Nanobody mutations at a fibronectin type-III surface

The target was a fibronectin type-III domain-containing protein from the sea anemone Nematostella vectensis. Its site lay mostly on beta strands, with hydrophobic and charged side chains close together.

Target sequence: MPTASPREPVSLLPPPKPNASIAVVQNGIVLSWNMNLDSVHEQIDNYELFACQDGTEASTPSIMWKKIGVVKALPLPMACTLTQFSSGSCYKFAVRAVDTRAREGPFSDPCVITLKK

Starting nanobody: QVQLVETGGGLVQAGGSLRLSCAASGNLASLNDVGWYRQAPGKQRELVAAITIFGVTIYADSVQGRFTISRDNAKNAVYLQMNSLTPEDTAVYFCNAERYPGGTRRDAYEYWGQGTQVTVSS

Structure prediction before any mutation:
């Protein structure tokens, strides 16, 4: 009979998709998110935050996603404050988690907000 | 090489305010993430607040609404305004900065200050 092999470490899952939401507050925007993390997932190292502004020129509309932050993980749910966005514009935001093995999870569904003048 | 030096710690009564400053010896604008950690006796060091180059801020739940982080790249400084202090805020506060040459934390260079003591008396 073969001797029992050491059990191979169970490979932990990469990050799940975050569930994100956005709200206007007195001095900016709050982007909040949660995830269904449990013991089968690797620990989260950080979240990457992306934003885009819809193009406003009639002849050359464009949408460009820009990484606006890499934030260290805190206990979920998380929130961050965004203060450098112009009134009168429409913005989309998305979040993805990055685990301690540097694996990137899927992006959240985009959150859309229009900042009134 | 970036060096960080904290100032502004001290003794303050509960309900009071302090402003911590962190002076950077290098170009602060090259740092992707700057923030403050604290460590109370017998506890692990914890993140208090952080701010990205684009002004995205996060706060630990315990300080949300009372503390405000800011960065001033022209003055090469990071600040933590601490209001409505309680004895539970007593700790050594450390300035922290990270630089991400590849745009992700995978290859981050990390810098720490030596810390400044904050003591909140009841």
């Amino acid at each position: 009979m073969p001797t029992a092999s050491p059990r191979e470490p169970v490979s932990l899952l990469p990050p799940p998709k975050p569930n994100a939401s956005i709200a206007v507050v007195q001095n900016g925007i709050v982007l909040s998110w949660n995830m269904n993390l449990d013991s089968v997932h690797e620990q989260i190292d950080n979240y990457e935050l992306f934003a885009c502004q819809d193009g406003t020129e009639a002849s050359t509309p464009s949408i460009m996603w820009k990484k606006i932050g890499v934030v260290k993980a805190l206990p979920l749910p998380m929130a961050c404050t965004l203060t450098q966005f112009s009134s009168g514009s429409c913005y989309k935001f998305a979040v993805r988690a990055v685990d301690t093995r540097a694996r990137e999870g899927p992006f959240s569904d985009p959150c859309v907000i229009t900042l009134k003048k | 090489q970036v060096q960080l030096v904290e100032t502004g710690g001290g003794l303050v009564q509960a309900g009071g305010s302090l402003r911590l400053s962190c002076a950077a010896s290098g170009n602060l604008a090259s740092l992707n993430d700057v923030g403050w950690y604290r460590q109370a006796p017998g506890k692990q060091r914890e993140l208090v607040a952080a701010i990205t180059i684009f002004g995205v801020t996060i706060y630990a739940d315990s300080v949300q609404g009372r503390f405000t982080i800011s960065r001033d790249n022209a003055k090469n400084a990071v600040y933590l305004q601490m209001n409505s202090l309680t004895p539970e805020d007593t700790a050594v506060y450390f300035c922290n900065a990270e630089r991400y040459p590849g745009g992700t934390r995978r290859d981050a260079y990390e810098y720490w200050g030596q810390g400044t003591q904050v003591t909140v008396s009841s």

All structures and binding effects were computed, not measured. Numbering runs sequentially along each chain and follows no antibody scheme. Each candidate carried binder mutations made on the reference, the best design at that point.

At the start, the binder's CDR2 lay against target I68, V71, C80 and L82. CDR3 reached target V70 and D45, while binder D33 and E98 formed salt bridges with target K72.

The candidate with F54→I, I58→Q and R106→F was predicted to be a severely compromised binder. In the reference, these positions rested on target K66 and I68, V71 and C80, and A102, respectively. Polar glutamine may have suited its hydrophobic patch poorly, but no reliable complex emerged to show this.

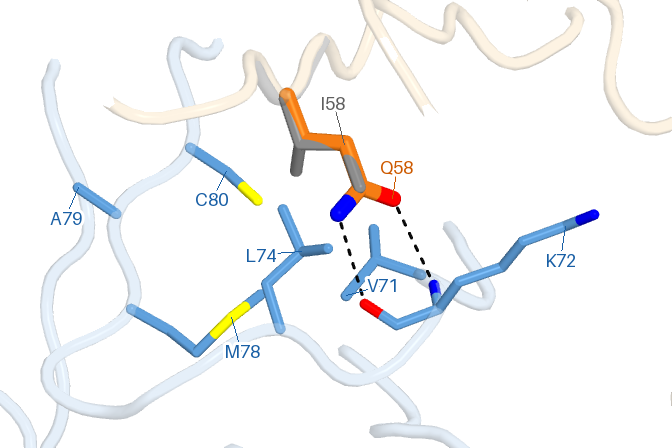
I58→Q near target V71 and C80, with the old side chain gray, the new one orange and target residues blue. Here and below, any dashes link polar atoms that lie close in one sampled model; some don't hold up in repeat predictions, and the text doesn't count them.

Following D33→W, T57→Q, E98→Q and R105→Y, predicted binding was much weaker. Both salt bridges to target K72 vanished, leaving packing from W33 and a hydrogen bond from Q98. Y105 gave up the salt bridge to target D45, while Q57 kept the backbone hydrogen bond to target T81. The lost charge pairs plausibly outweighed the new contacts.

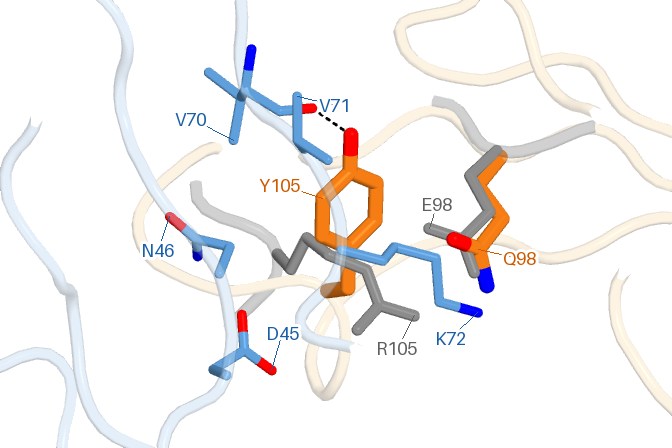
R105→Y and E98→Q near target D45 and K72, with the old binder laid onto the new pose.

F54→L, G55→R and I58→T gave a far worse predicted binder, with no dependable placement. Smaller side chains may have covered target I68 and V71 less well, and arginine added bulk where glycine had only grazed target T81, T83 and Q84.

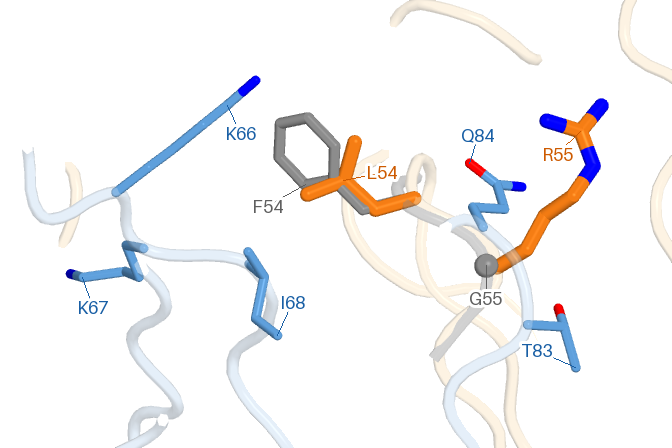
F54→L and G55→R on the earlier pose, near target I68 and T83.

Set against the reference, the candidate with F54→T, V56→G and T57→H was expected to bind far more weakly. Its pose was uncertain, but glycine removed the side chain that had nestled against target I68, C80 and L82, a likely cost.

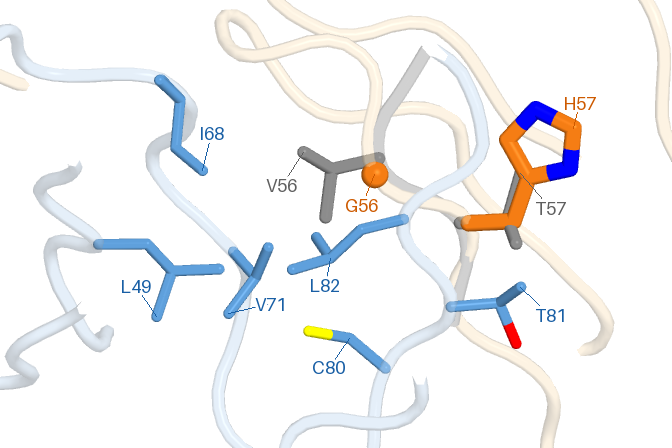
V56→G and T57→H on the earlier pose, near target I68, T81 and L82.

With L31→F, V34→L and Y100→F, predicted affinity rose. Binder positions 31 and 34 made no steady target contact before or after, and F100 lay on target V70 as tyrosine had. Elsewhere, binder L47 gained contact with target K72, and binder I58 with target M78, perhaps through a subtle resettling. This candidate became the reference.

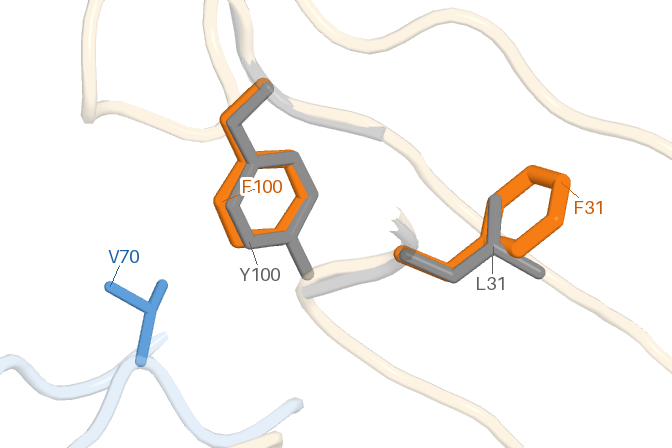
Y100→F and L31→F, with target V70.

D33→S, T52→Y, F54→L and V56→A signalled a large possible loss of affinity in the model. No credible pose was found. Serine could not keep the salt bridge to target K72, tyrosine may have crowded target G69, and the smaller residues at 54 and 56 offered target I68 less surface.

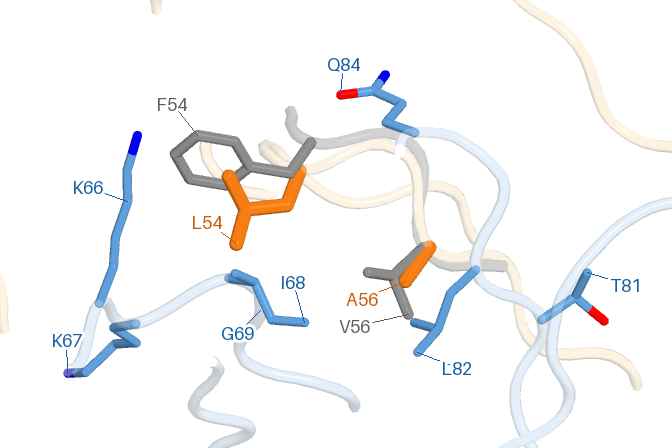
V56→A and F54→L on the earlier pose, near target I68 and L82.

The candidate carrying T57→Y, T104→E and R106→I behaved in the model as a much poorer binder and could not be placed reliably. Binder T104 had brushed target E48 and K67, and R106 had rested on target A102. Glutamate near E48 might have been repelled, though the old contacts did not settle the cause.

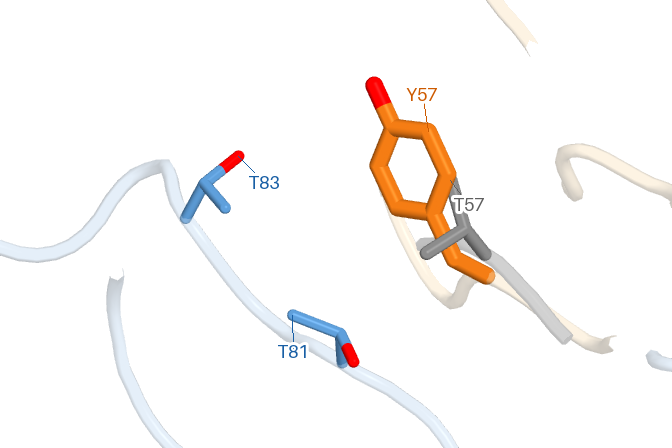
T57→Y on the earlier pose, near target T81 and T83.

After T52→S, G55→L, V56→N and T57→P, the binder was predicted to bind far more weakly, and its position was unresolved. Proline lacks an amide hydrogen and could have disrupted backbone pairing with target T81. Asparagine also put a polar group where valine had met target I68 and L82.

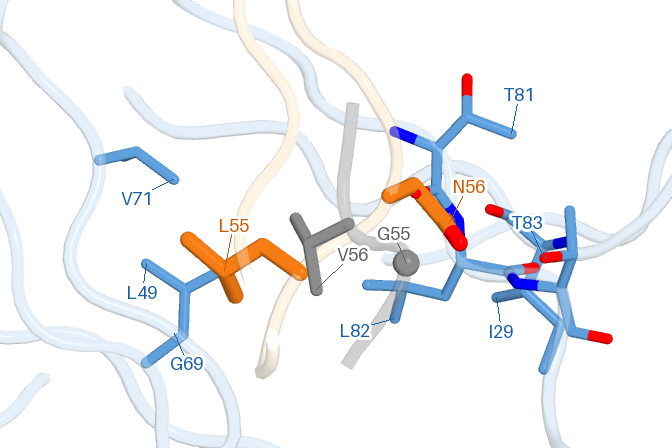
V56→N and G55→L on the earlier pose, near target L49, T81 and L82.

T57→K, N96→G and R106→P made a far worse binder by prediction. The old residues had hydrogen-bonded to target T81 and K72 and touched target A102, respectively. Glycine and proline may have altered the shape of CDR3, but there was no trustworthy pose to check.

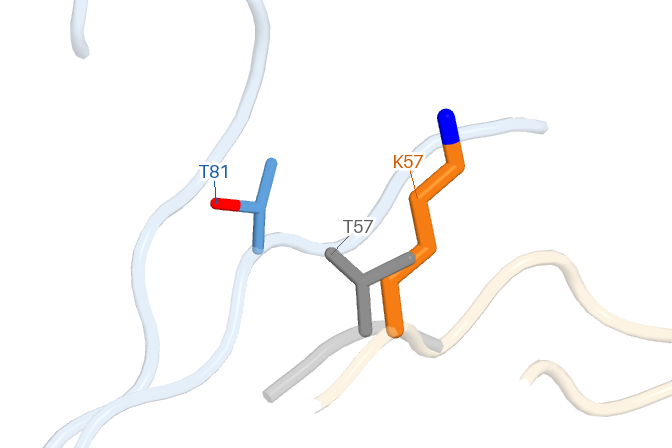
T57→K beside target T81.

Compared with the reference, the candidate with D33→N, I53→S, F54→Y and R99→Y was predicted to bind more tightly. N33 exchanged the salt bridge to target K72 for a hydrogen bond to the backbone of target V70, and binder L47 and N96 also lost contact with K72. Y54 kept target I68 but left K66, while positions 53 and 99 had no steady contact in either form. These contacts did not clearly explain the gain. All four mutations were carried into the new reference.

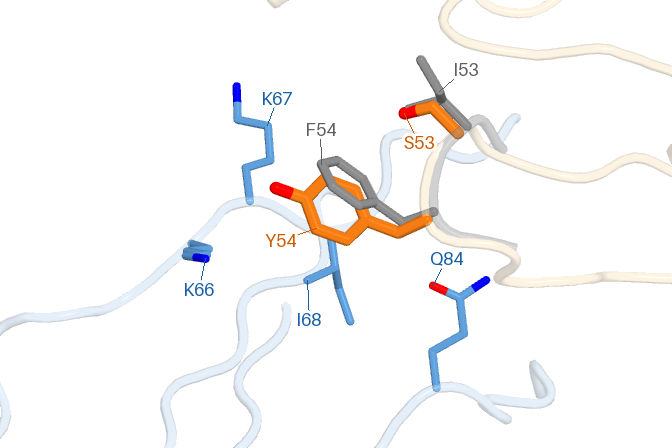
F54→Y and I53→S near target K66 and I68.

With V56→I, T57→Y, F100→I and R106→Y, computed affinity fell sharply. Yet I56 added target L49, Y57 and binder G55 engaged target T83, and positions 100 and 106 kept their partners. Only the packing of binder T52 on target G69 disappeared, so the contacts explained little of the fall.

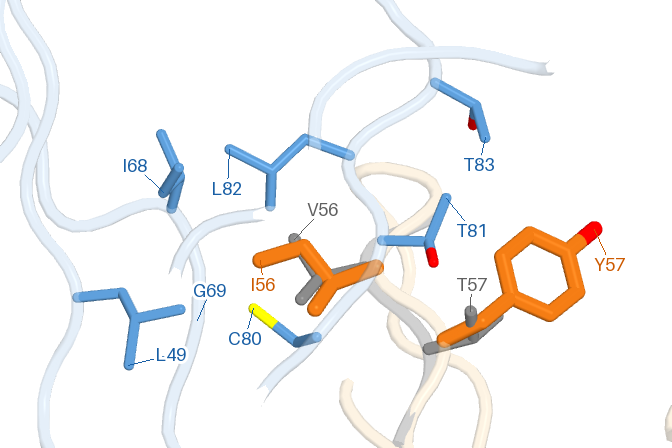
V56→I and T57→Y near target L49, T81 and T83.

For N33→G, Y54→S, I58→N and F100→G, the prediction pointed to a large affinity loss. The binder found no convincing position, plausibly because side chains that had met target I68, V70, V71 and C80 were removed, shortened or made polar together.

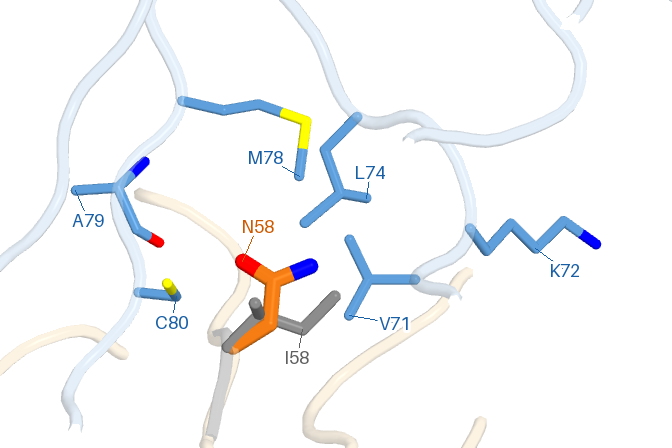
I58→N on the earlier pose, near target V71 and C80.

The candidate with Y54→F, T57→A, I58→M and T104→M was modelled as a poorer binder. F54 regained target K66, A57 kept the backbone bond to target T81, and M104 made no steady contact. M58 held target V71 but traded C80 for L74 and M78, suggesting that branched isoleucine fitted better than flexible methionine.

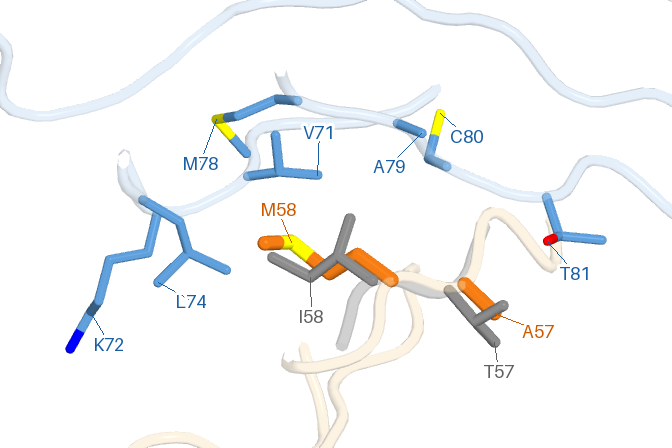
I58→M and T57→A near target V71, M78, C80 and T81.

Following V56→I, T57→S and R106→L, predicted binding was about as strong as before, and the reference stayed. I56 again added target L49, S57 kept the backbone bond to target T81, and L106 still touched target A102. Isoleucine at 56 thus seemed tolerable, and was probably not the sole cause of the earlier loss that included it.

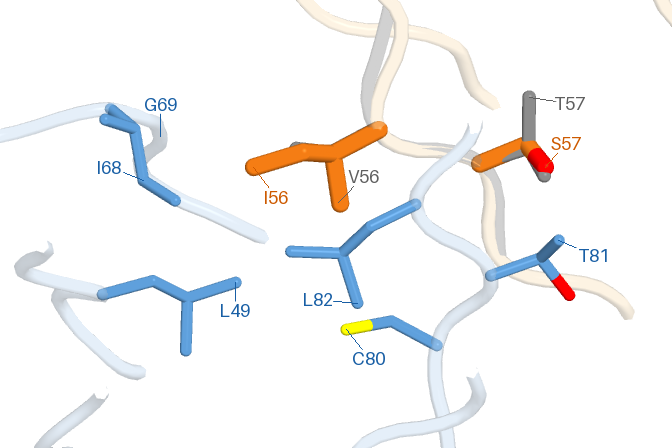
V56→I and T57→S near target L49, I68 and T81.

Y54→F, V56→N, F100→Y and R106→A produced a far worse predicted binder with no settled pose. F54 and Y100 had met target I68 and V70 in the starting design, so suspicion fell on polar N56 at a hydrophobic patch, or on A106 losing reach to target A102.

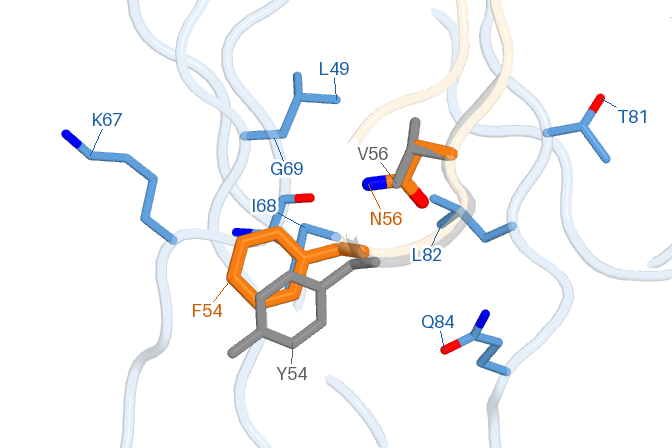
Y54→F and V56→N on the earlier pose, near target L49, I68 and L82.

Against the reference, the candidate with T52→Q, V56→T and T57→E was expected to bind much more weakly, and its placement was unreliable. Longer glutamine may have lost the hydrogen bond from T52 to the backbone of target I68. Threonine at 56 kept valine's shape but brought a hydroxyl to a nonpolar surface.

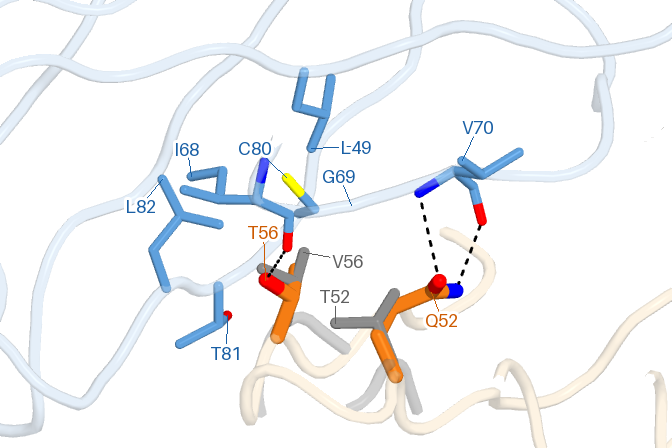
V56→T and T52→Q near target I68, G69 and L82.

With N33→D, Y54→F and F100→Y, predicted affinity was essentially unchanged, and the reference was kept. These reversions restored the salt bridge from D33 and the hydrogen bond from binder N96 to target K72, along with the contact of F54 with target K66. The earlier gains may therefore have come from among binder positions 31, 34, 53 and 99, perhaps through loop shape, although none was tested alone.

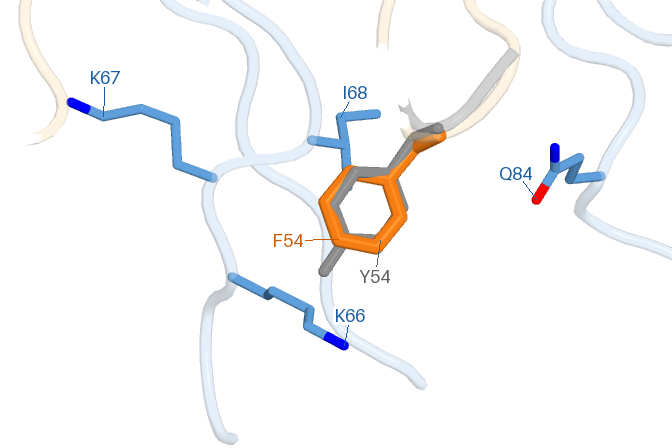
Y54→F near target K66 and I68.

The best design carried L31→F, D33→N, V34→L, I53→S, F54→Y, R99→Y and Y100→F, and was predicted to bind far better than the start.

Final sequence: QVQLVETGGGLVQAGGSLRLSCAASGNLASFNNLGWYRQAPGKQRELVAAITSYGVTIYADSVQGRFTISRDNAKNAVYLQMNSLTPEDTAVYFCNAEYFPGGTRRDAYEYWGQGTQVTVSS

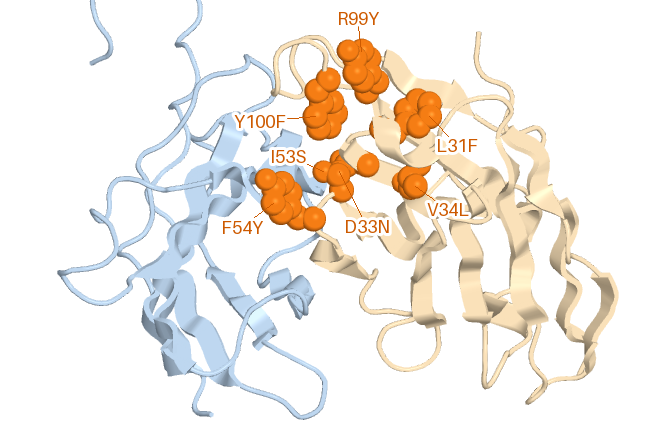
The final complex, with the target pale blue, the binder pale orange and side chains that differ from the start as orange spheres.

For this target, the predictions favored a CDR2 with a hydrophobic face: an aromatic ring at 54 on target I68, valine or isoleucine at 56 against target I68, C80 and L82, and isoleucine at 58 on target V71 and C80. Binder T52 and a small residue at 57, threonine or serine, supplied hydrogen bonds to the target backbone. The favored designs also had phenylalanine or tyrosine at 100 over target V70, asparagine or aspartate at 33, and R105 paired with target D45. They kept binder F31, L34, S53 and Y99, despite the lack of steady target contact there.

The predictions disfavored small or polar residues at binder 56, polar residues at 58, bulky residues or proline at 57, and the removal of several salt bridges at once. Because every candidate combined mutations, each of these preferences remained an inference.